Mutations in a minibinder against a cupin domain-containing protein

The target was a cupin domain-containing protein from Gammaproteobacteria.

Target sequence: MALVLNVQNAIIPEHKHEHETATSILKGSLKLTVNNRIVYLHAGDSFIIPSWAVHHAIALEPSEVIDVYTPVREDYVARQNGVIKTYL

Starting binder sequence: STETVTMTLQAPADTPVSLAQRVADAVAEVIERRRGLRLLRATMERRRSGGGQTFIIRRVFERLN

This is the structural model for those sequences.
Amino acid sequence: MALVLNVQNAIIPEHKHEHETATSILKGSLKLTVNNRIVYLHAGDSFIIPSWAVHHAIALEPSEVIDVYTPVREDYVARQNGVIKTYL
Amino acid sequence: STETVTMTLQAPADTPVSLAQRVADAVAEVIERRRGLRLLRATMERRRSGGGQTFIIRRVFERLN
């Protein structure tokens, strides 16, 4: 599980991976693109990104986001593109 | 006083309830820590729609301050 703190216009670059990701928005909003489909997520919204789905996102405003992975990833901190990722 | 937080999880039809529960628990833990709340009651409802499913996750918290 990771808590992701985004500044406005923070970019989560396009990628894919084997693990499913459940993305939950606590505050703010996110424009998520999954397999070329655009999904807008606001506070209170959660979305399951399927295994191997190509996805990217941009924070439309300062945001608090929780990512839950299957299986659990090891902790790390990232400060690129205004994204701070902190595992709990 | 209490606060209710509702999360709507849009998921593929084959998403197990256990994953939805993990999401709900993670969200509740962060809310408790960041907002100074304590979880009092938890419910989850599953609705099927359009080739997928939606989990309606409700958490009722007690405000500590």
């Amino acid at each position: 599980m990771a808590l992701v703190l985004n500044v406005q216009n923070a970019i989560i670059p396009e990628h894919k991976h084997e693990h499913e990701t459940a993305t939950s928005i606590l505050k703010g909003s996110l424009k998520l693109t999954v397999n070329n489909r655009i999904v807008y997520l606001h506070a209170g919204d959660s979305f399951i990104i399927p295994s191997w789905a190509v996805h990217h996102a941009i924070a439309l405003e300062p945001s608090e986001v929780i990512d839950v992975y299957t299986p659990v990833r090891e902790d790390y901190v990232a400060r690129q593109n205004g994204v701070i990722k902190t595992y709990l | 006083s209490t606060e209710t937080v509702t999360m709507t999880l849009q998921a593929p039809a084959d998403t197990p309830v256990s994953l939805a529960q993990r999401v709900a628990d993670a969200v509740a833990e962060v809310i408790e820590r960041r907002r100074g709340l304590r979880l009092l009651r938890a419910t989850m409802e599953r609705r099927r729609s359009g080739g997928g499913q939606t989990f309606i996750i409700r958490r009722v918290f007690e405000r500590l301050n």

All structures and outcomes described here were computed by a structure prediction model, not measured, and may not reflect real binding.

All told, the L9->H + V23->L variant was predicted to bind far more weakly than the starting binder, which served as the initial working design. L9, in the binder's first strand, had rested against target S46, F47 and I48, and V23, in its helix, against target V68. The variant could not be placed reliably on the target. A polar ring at 9 or extra bulk at 23 may have disturbed these largely nonpolar contacts.

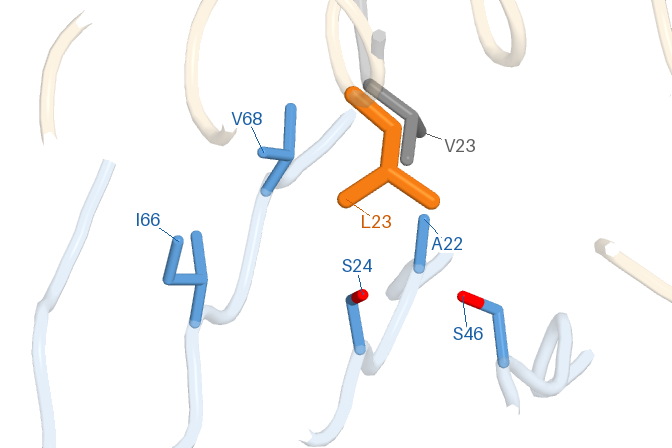
V23->L beside target A22, S24, S46, I66 and V68, with the old side chain in gray, the new one in orange and target residues in blue. Dashes in these pictures mark polar contacts in a single prediction; only those that persist from model to model count as bonds in the text.

The next design carried R35->E, which was expected to worsen binding greatly. R35, in the binder helix, had only grazed target L26 and K27, yet reversing its charge left no dependable binding arrangement. Such faint contacts did not explain the loss, although the acidic target E64, paired with neighboring binder R34, may have disfavored a glutamate nearby.

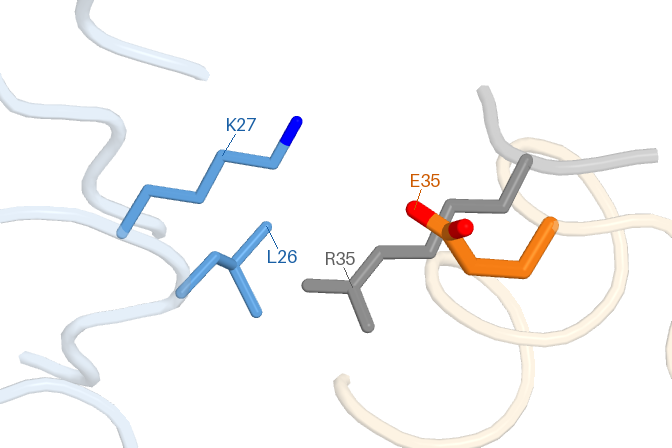
R35->E with target L26 and K27.

Against the working design, T4->L came out far worse in the prediction. T4 lay in the binder's first strand without lasting target contact, and the leucine variant had no well-defined position on the target. The contacts offered no explanation.

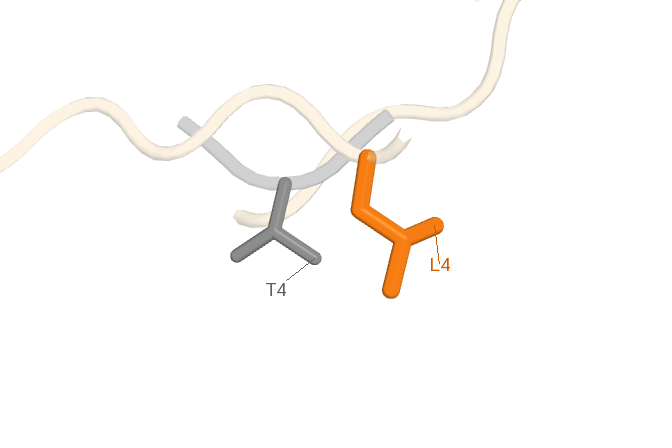
T4->L, with the variant laid onto the earlier design's pose and no target residue close enough to draw.

For T8->Y + V27->W + V30->A, the model expected binding to fall sharply. The backbone of binder T8 had hydrogen-bonded to that of target G44 and S46, while V27 and V30 in the helix had covered target L26 and I66. No reliable complex emerged. Tryptophan may have crowded this hydrophobic patch, or alanine left it underfilled, but the three mutations could not be separated.

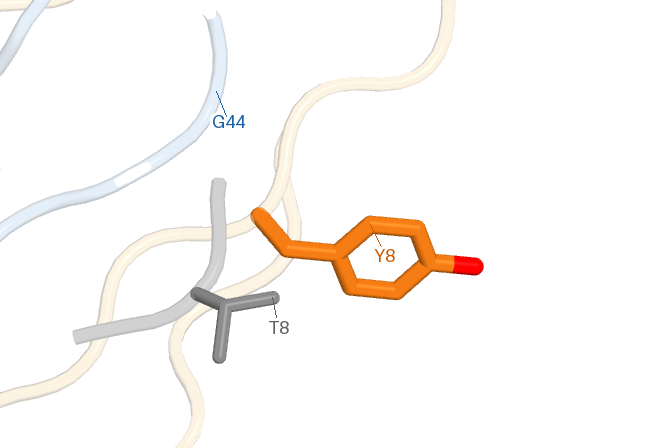
T8->Y near target G44, with the variant laid onto the earlier design's pose.

Overall, the P12->N + R22->K + V23->S variant was predicted to bind more weakly. Binder P12, in the loop after the first strand, had leaned on target I48, whereas asparagine only brushed target P50. K22 lost the arginine's packing against target V68 and its hydrogen bond to the backbone of target Y69, and S23 made only glancing contact with target A22 and V68. Binder L19 gained target I48, but M7 and L9 lost some packing, suggesting a loosening across strand and helix.

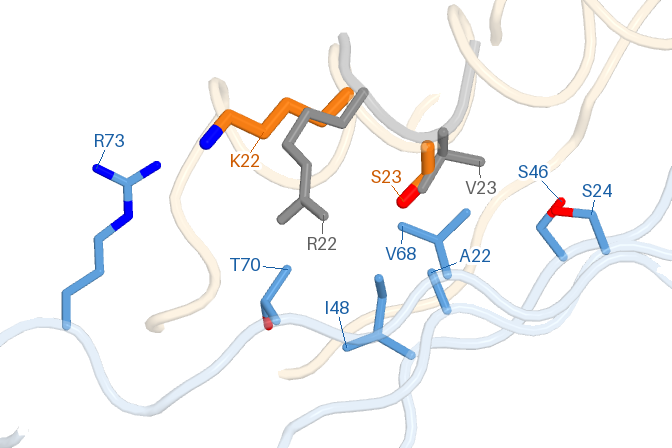
R22->K + V23->S with nearby target residues including A22, V68 and T70.

Another design carried V30->F + R35->L, which was expected to worsen binding greatly. Binder V30 had sat against target L26 and I66, with R35 at the fringe of target L26 and K27, and the variant could not be positioned with confidence. Phenylalanine may have been too large, though both designs lacking R35 had now failed in this way.

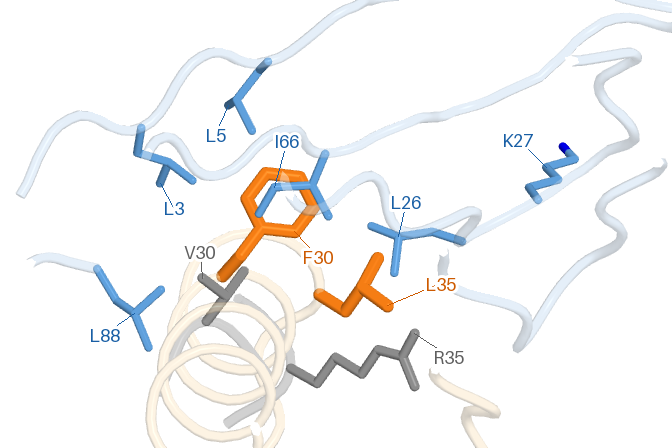
V30->F + R35->L with nearby target residues including L26, K27 and I66.

Relative to the working design, M7->H + L19->R was predicted to be better, and it became the new working design. Binder M7 had lain across target S24, L26 and G44; histidine instead packed against target S46 and hydrogen-bonded to it. In the helix, R19 kept the leucine's contact with target T70 and added a salt bridge to target E20. Binder V23 gained target A22, while A26 lost target M1, and V27 and V30 lost target L26. The new polar pairings plausibly outweighed the lost packing, although neither mutation was tested alone.

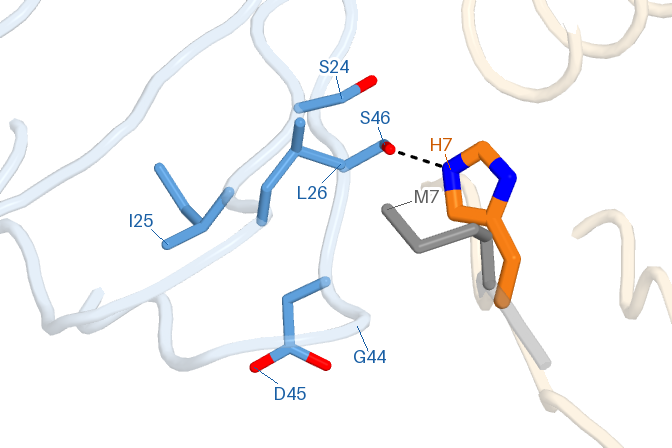
M7->H with nearby target residues including S24, L26, G44 and S46.

For L9->I + A13->P + G51->D, the model expected binding to rise, and all three were carried forward. Binder I9 kept the leucine's contacts with target S46 and I48 but not F47. Positions 13 and 51, in binder loops, stayed clear of the target. Binder V30 regained target L26, while H7, V27 and I31 lost some packing. The contacts did not explain the gain; isoleucine's preference for strands, or stiffer loops, may have steadied the binder.

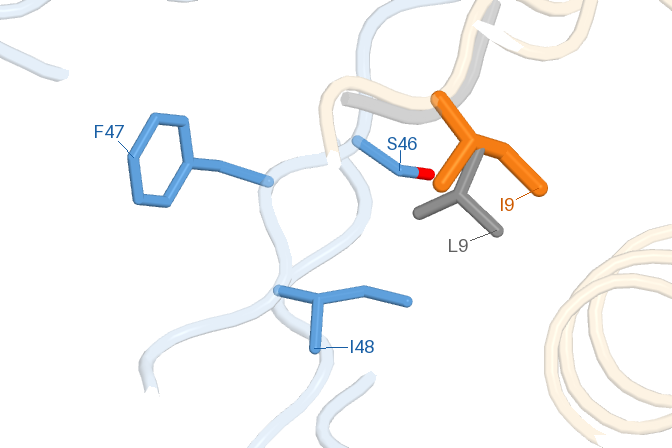
L9->I with target S46, F47 and I48.

On balance, the V23->A variant was predicted to bind about as well as the working design, and it was not adopted. Alanine reduced the helix's contact with target A22 to a light touch, while binder R22 gained packing against target V68. The valine's extra methyl groups appeared dispensable in this background.

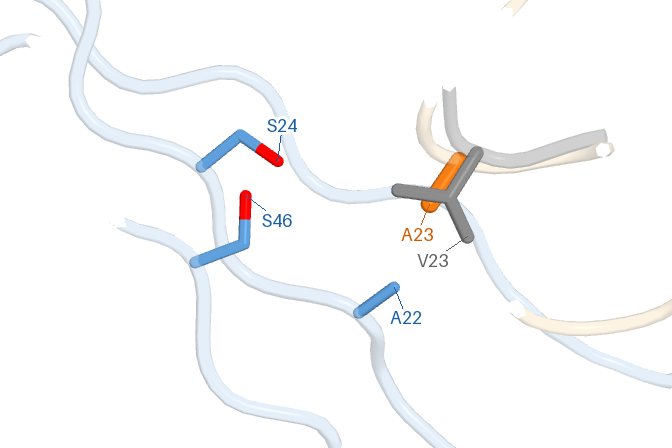
V23->A with target A22, S24 and S46.

The following design carried I9->A + R33->K, which was expected to worsen binding greatly. Binder A9 lost target I48 and scarcely reached target S46, while helix position 33 had no persistent target contact with either side chain. Binder H7 lost its hydrogen bond to target S46 and V30 its packing on target L26, though H7 and T8 gained contacts with target G44 and D45, respectively. Lost hydrophobic bulk at 9 was the likelier cause, but it was not isolated.

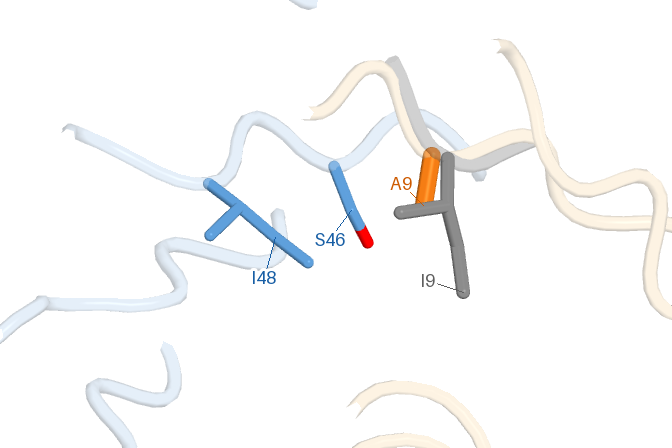
I9->A with target S46 and I48.

Compared with the working design, I9->L + V23->A + R33->E was far worse in the prediction. Binder L9 still met target S46 and I48, A23 skimmed target A22, E33 stayed off the target, and H7 gained packing against target S46. These small shifts did not account for the drop. Since V23->A alone had been neutral, suspicion fell on the leucine, the charge reversal or the combination.

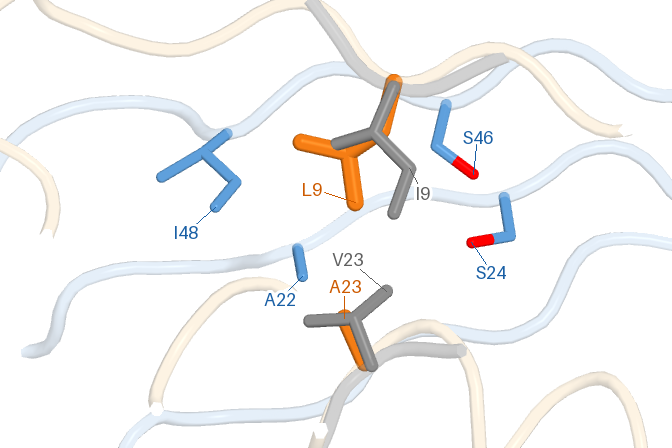
I9->L + V23->A with target A22, S24, S46 and I48.

For R19->K + A26->D, the model expected binding to fall. Binder K19 preserved the salt bridge to target E20, though not the packing against it, and both packed against and hydrogen-bonded to target T70. Further along the helix, A26 had lightly touched target M1 and V68, and aspartate pressed against M1. With the salt bridge intact, a carboxylate beside nonpolar side chains was a plausible cost, although lysine may also have contributed.

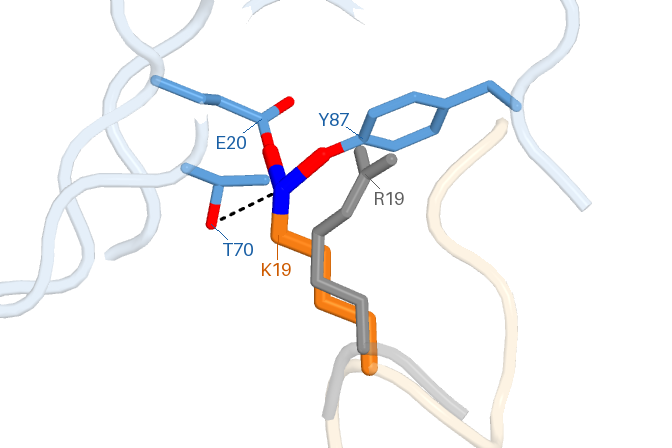
R19->K with target E20, T70 and Y87.

Taken together, Q53->T + I57->T gave a variant predicted to bind more weakly. Both positions lay in the binder's third strand and made no sustained target contact before or after. The only change noted was added packing of binder H7 against target S46, so the contacts left the result unexplained.

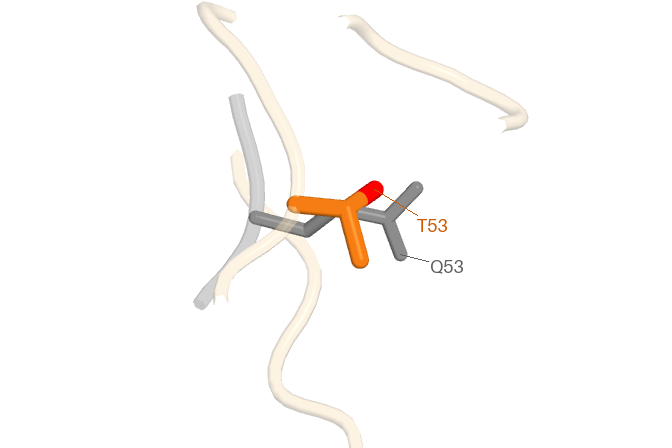
Q53->T, with no target residue close enough to draw.

A further design carried R34->I, which was expected to worsen binding. R34, late in the binder helix, had formed a salt bridge with target E64. Isoleucine could not replace it and only grazed target L26, although binder I31 now packed there. The lost charge pairing probably mattered more than the added hydrophobic contact.

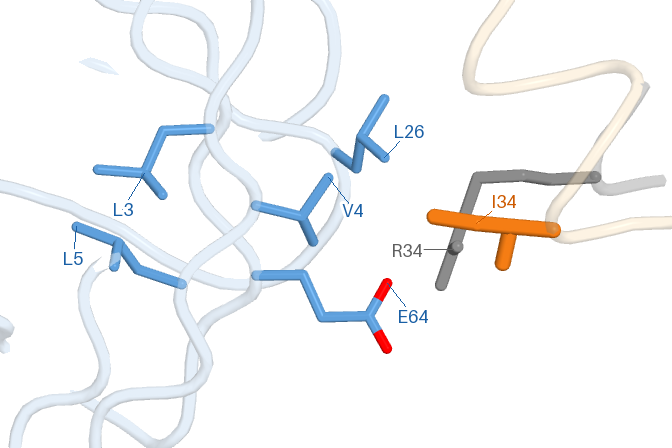
R34->I with nearby target residues including L3, L26 and E64.

Against the working design, I31->L was predicted to be better, and it was carried forward. Both side chains made only marginal contact with target L26 from the binder helix, so the contacts at this position did not explain the gain. Leucine generally suits a helix better than the beta-branched isoleucine and may have stabilized this segment.

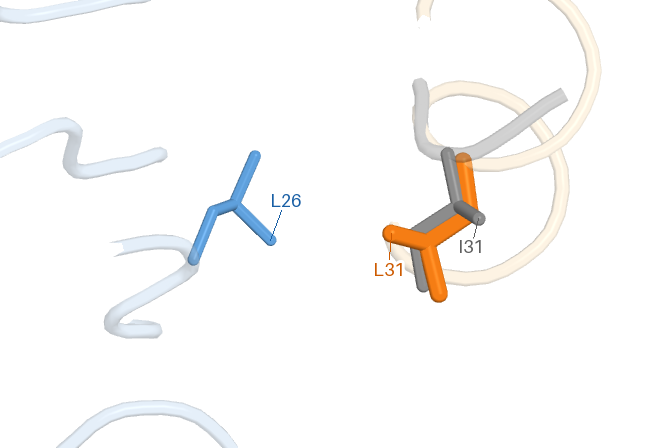
I31->L with target L26.

For I9->L + V23->A + R34->L, the model expected binding to fall sharply. Binder L9 retained target S46 and I48, A23 had little hold on target A22, and R22 gained target V68. In this working design R34 only brushed target L3 and E64, and leucine lost even that. Removing a positive charge near target E64 may have hurt, as with R34->I, but the design also repeated the earlier pair at 9 and 23.

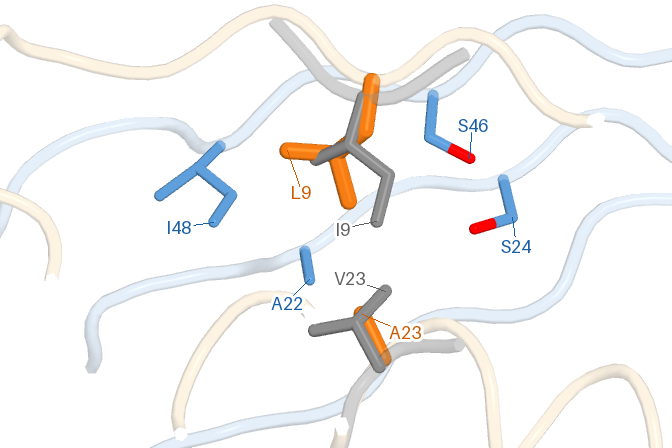
I9->L + V23->A with target A22, S24, S46 and I48.

All told, the V27->A variant was predicted to bind more weakly. Binder V27 had lightly touched target S24 and L26, and alanine touched target L26 and I66 just as lightly. The contacts explained little, though valine may have filled space between the helix and the target's sheet that alanine left open.

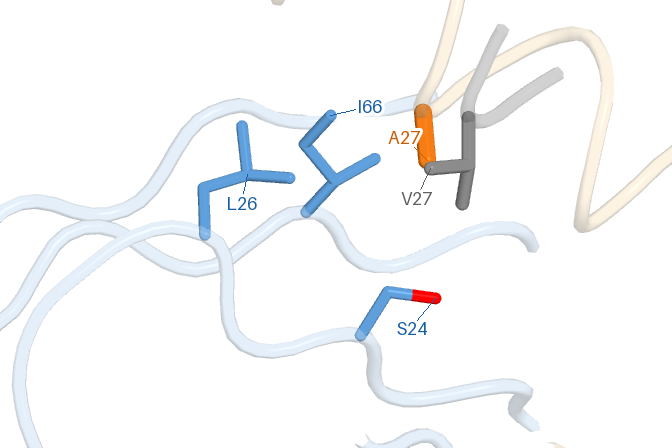
V27->A with target S24, L26 and I66.

The next design carried I9->L + V23->A + V30->A, which was expected to worsen binding greatly. Binder V30 had packed against target M1, L26 and I66, and alanine kept only I66, presumably underfilling the patch. L9 again held target S46 and I48, and A23 again skimmed target A22. All three designs with I9->L + V23->A had fared far worse, suggesting a cost from the leucine or the pair, although each had a third mutation.

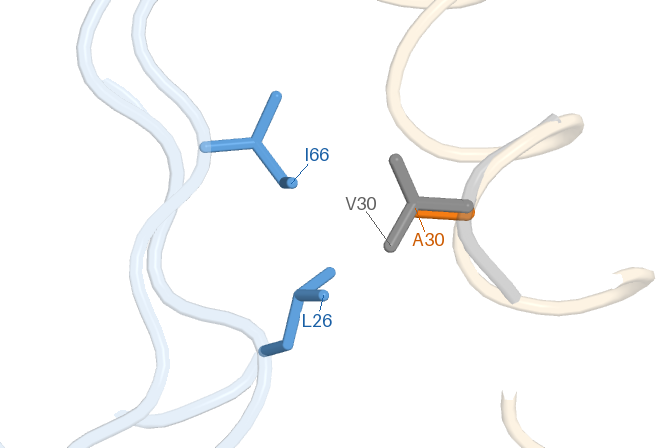
V30->A with target L26 and I66, with the old binder laid onto the new pose.

Relative to the working design, Q10->S + R19->Y was predicted to be worse. Binder S10 kept the glutamine's backbone hydrogen bonds to target S46 and I48 and its packing against target F47. Y19 kept target T70, reached target I48 and hydrogen-bonded to the backbone of target V68, but gave up the salt bridge to target E20. That loss was the most evident explanation, though it was not tested separately.

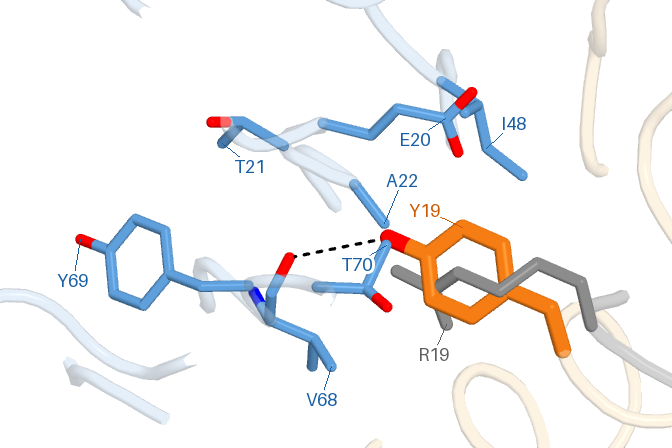
R19->Y with nearby target residues including E20, I48, V68 and T70.

The best design overall carried M7->H + L9->I + A13->P + L19->R + I31->L + G51->D. It was predicted to bind far better than the starting binder, with a confidently modelled interface.

Final binder sequence: STETVTHTIQAPPDTPVSRAQRVADAVAEVLERRRGLRLLRATMERRRSGDGQTFIIRRVFERLN

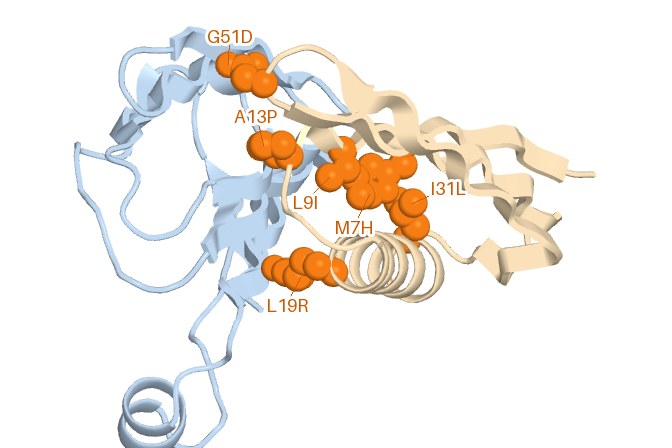
The whole final complex, with the target in pale blue, the binder in pale orange and side chains that differ from the start as orange spheres.

The predictions favored a binder that paired a strand with the target's sheet and laid a helix across its face. In the strand, T8 and Q10 supplied backbone hydrogen bonds to target G44, S46 and I48, and histidine at 7 hydrogen-bonded to target S46. Nonpolar I9, A11 and P12 covered target I48, with isoleucine at 9 appearing preferable to leucine or alanine. Along the helix, the predictions favored modest hydrophobic side chains: valine at 27, valine at 30 against target M1, L26 and I66, leucine at 31, and valine or alanine at 23, facing target A22.

Arginines were favored at both ends of this hydrophobic stretch. R19 paired with target E20, R34 lay near target E64, and in the final complex R35 formed a salt bridge with target E64 and a hydrogen bond to the backbone of target L26. The predictions argued against replacing these arginines or shrinking V27. Less certainly, since the mutations came in combinations, they disfavored aromatics at 27 or 30, alanine at 30 and an acid at 26. Positions away from the target were not necessarily free to change either, as T4->L and Q53->T + I57->T both lowered predicted binding.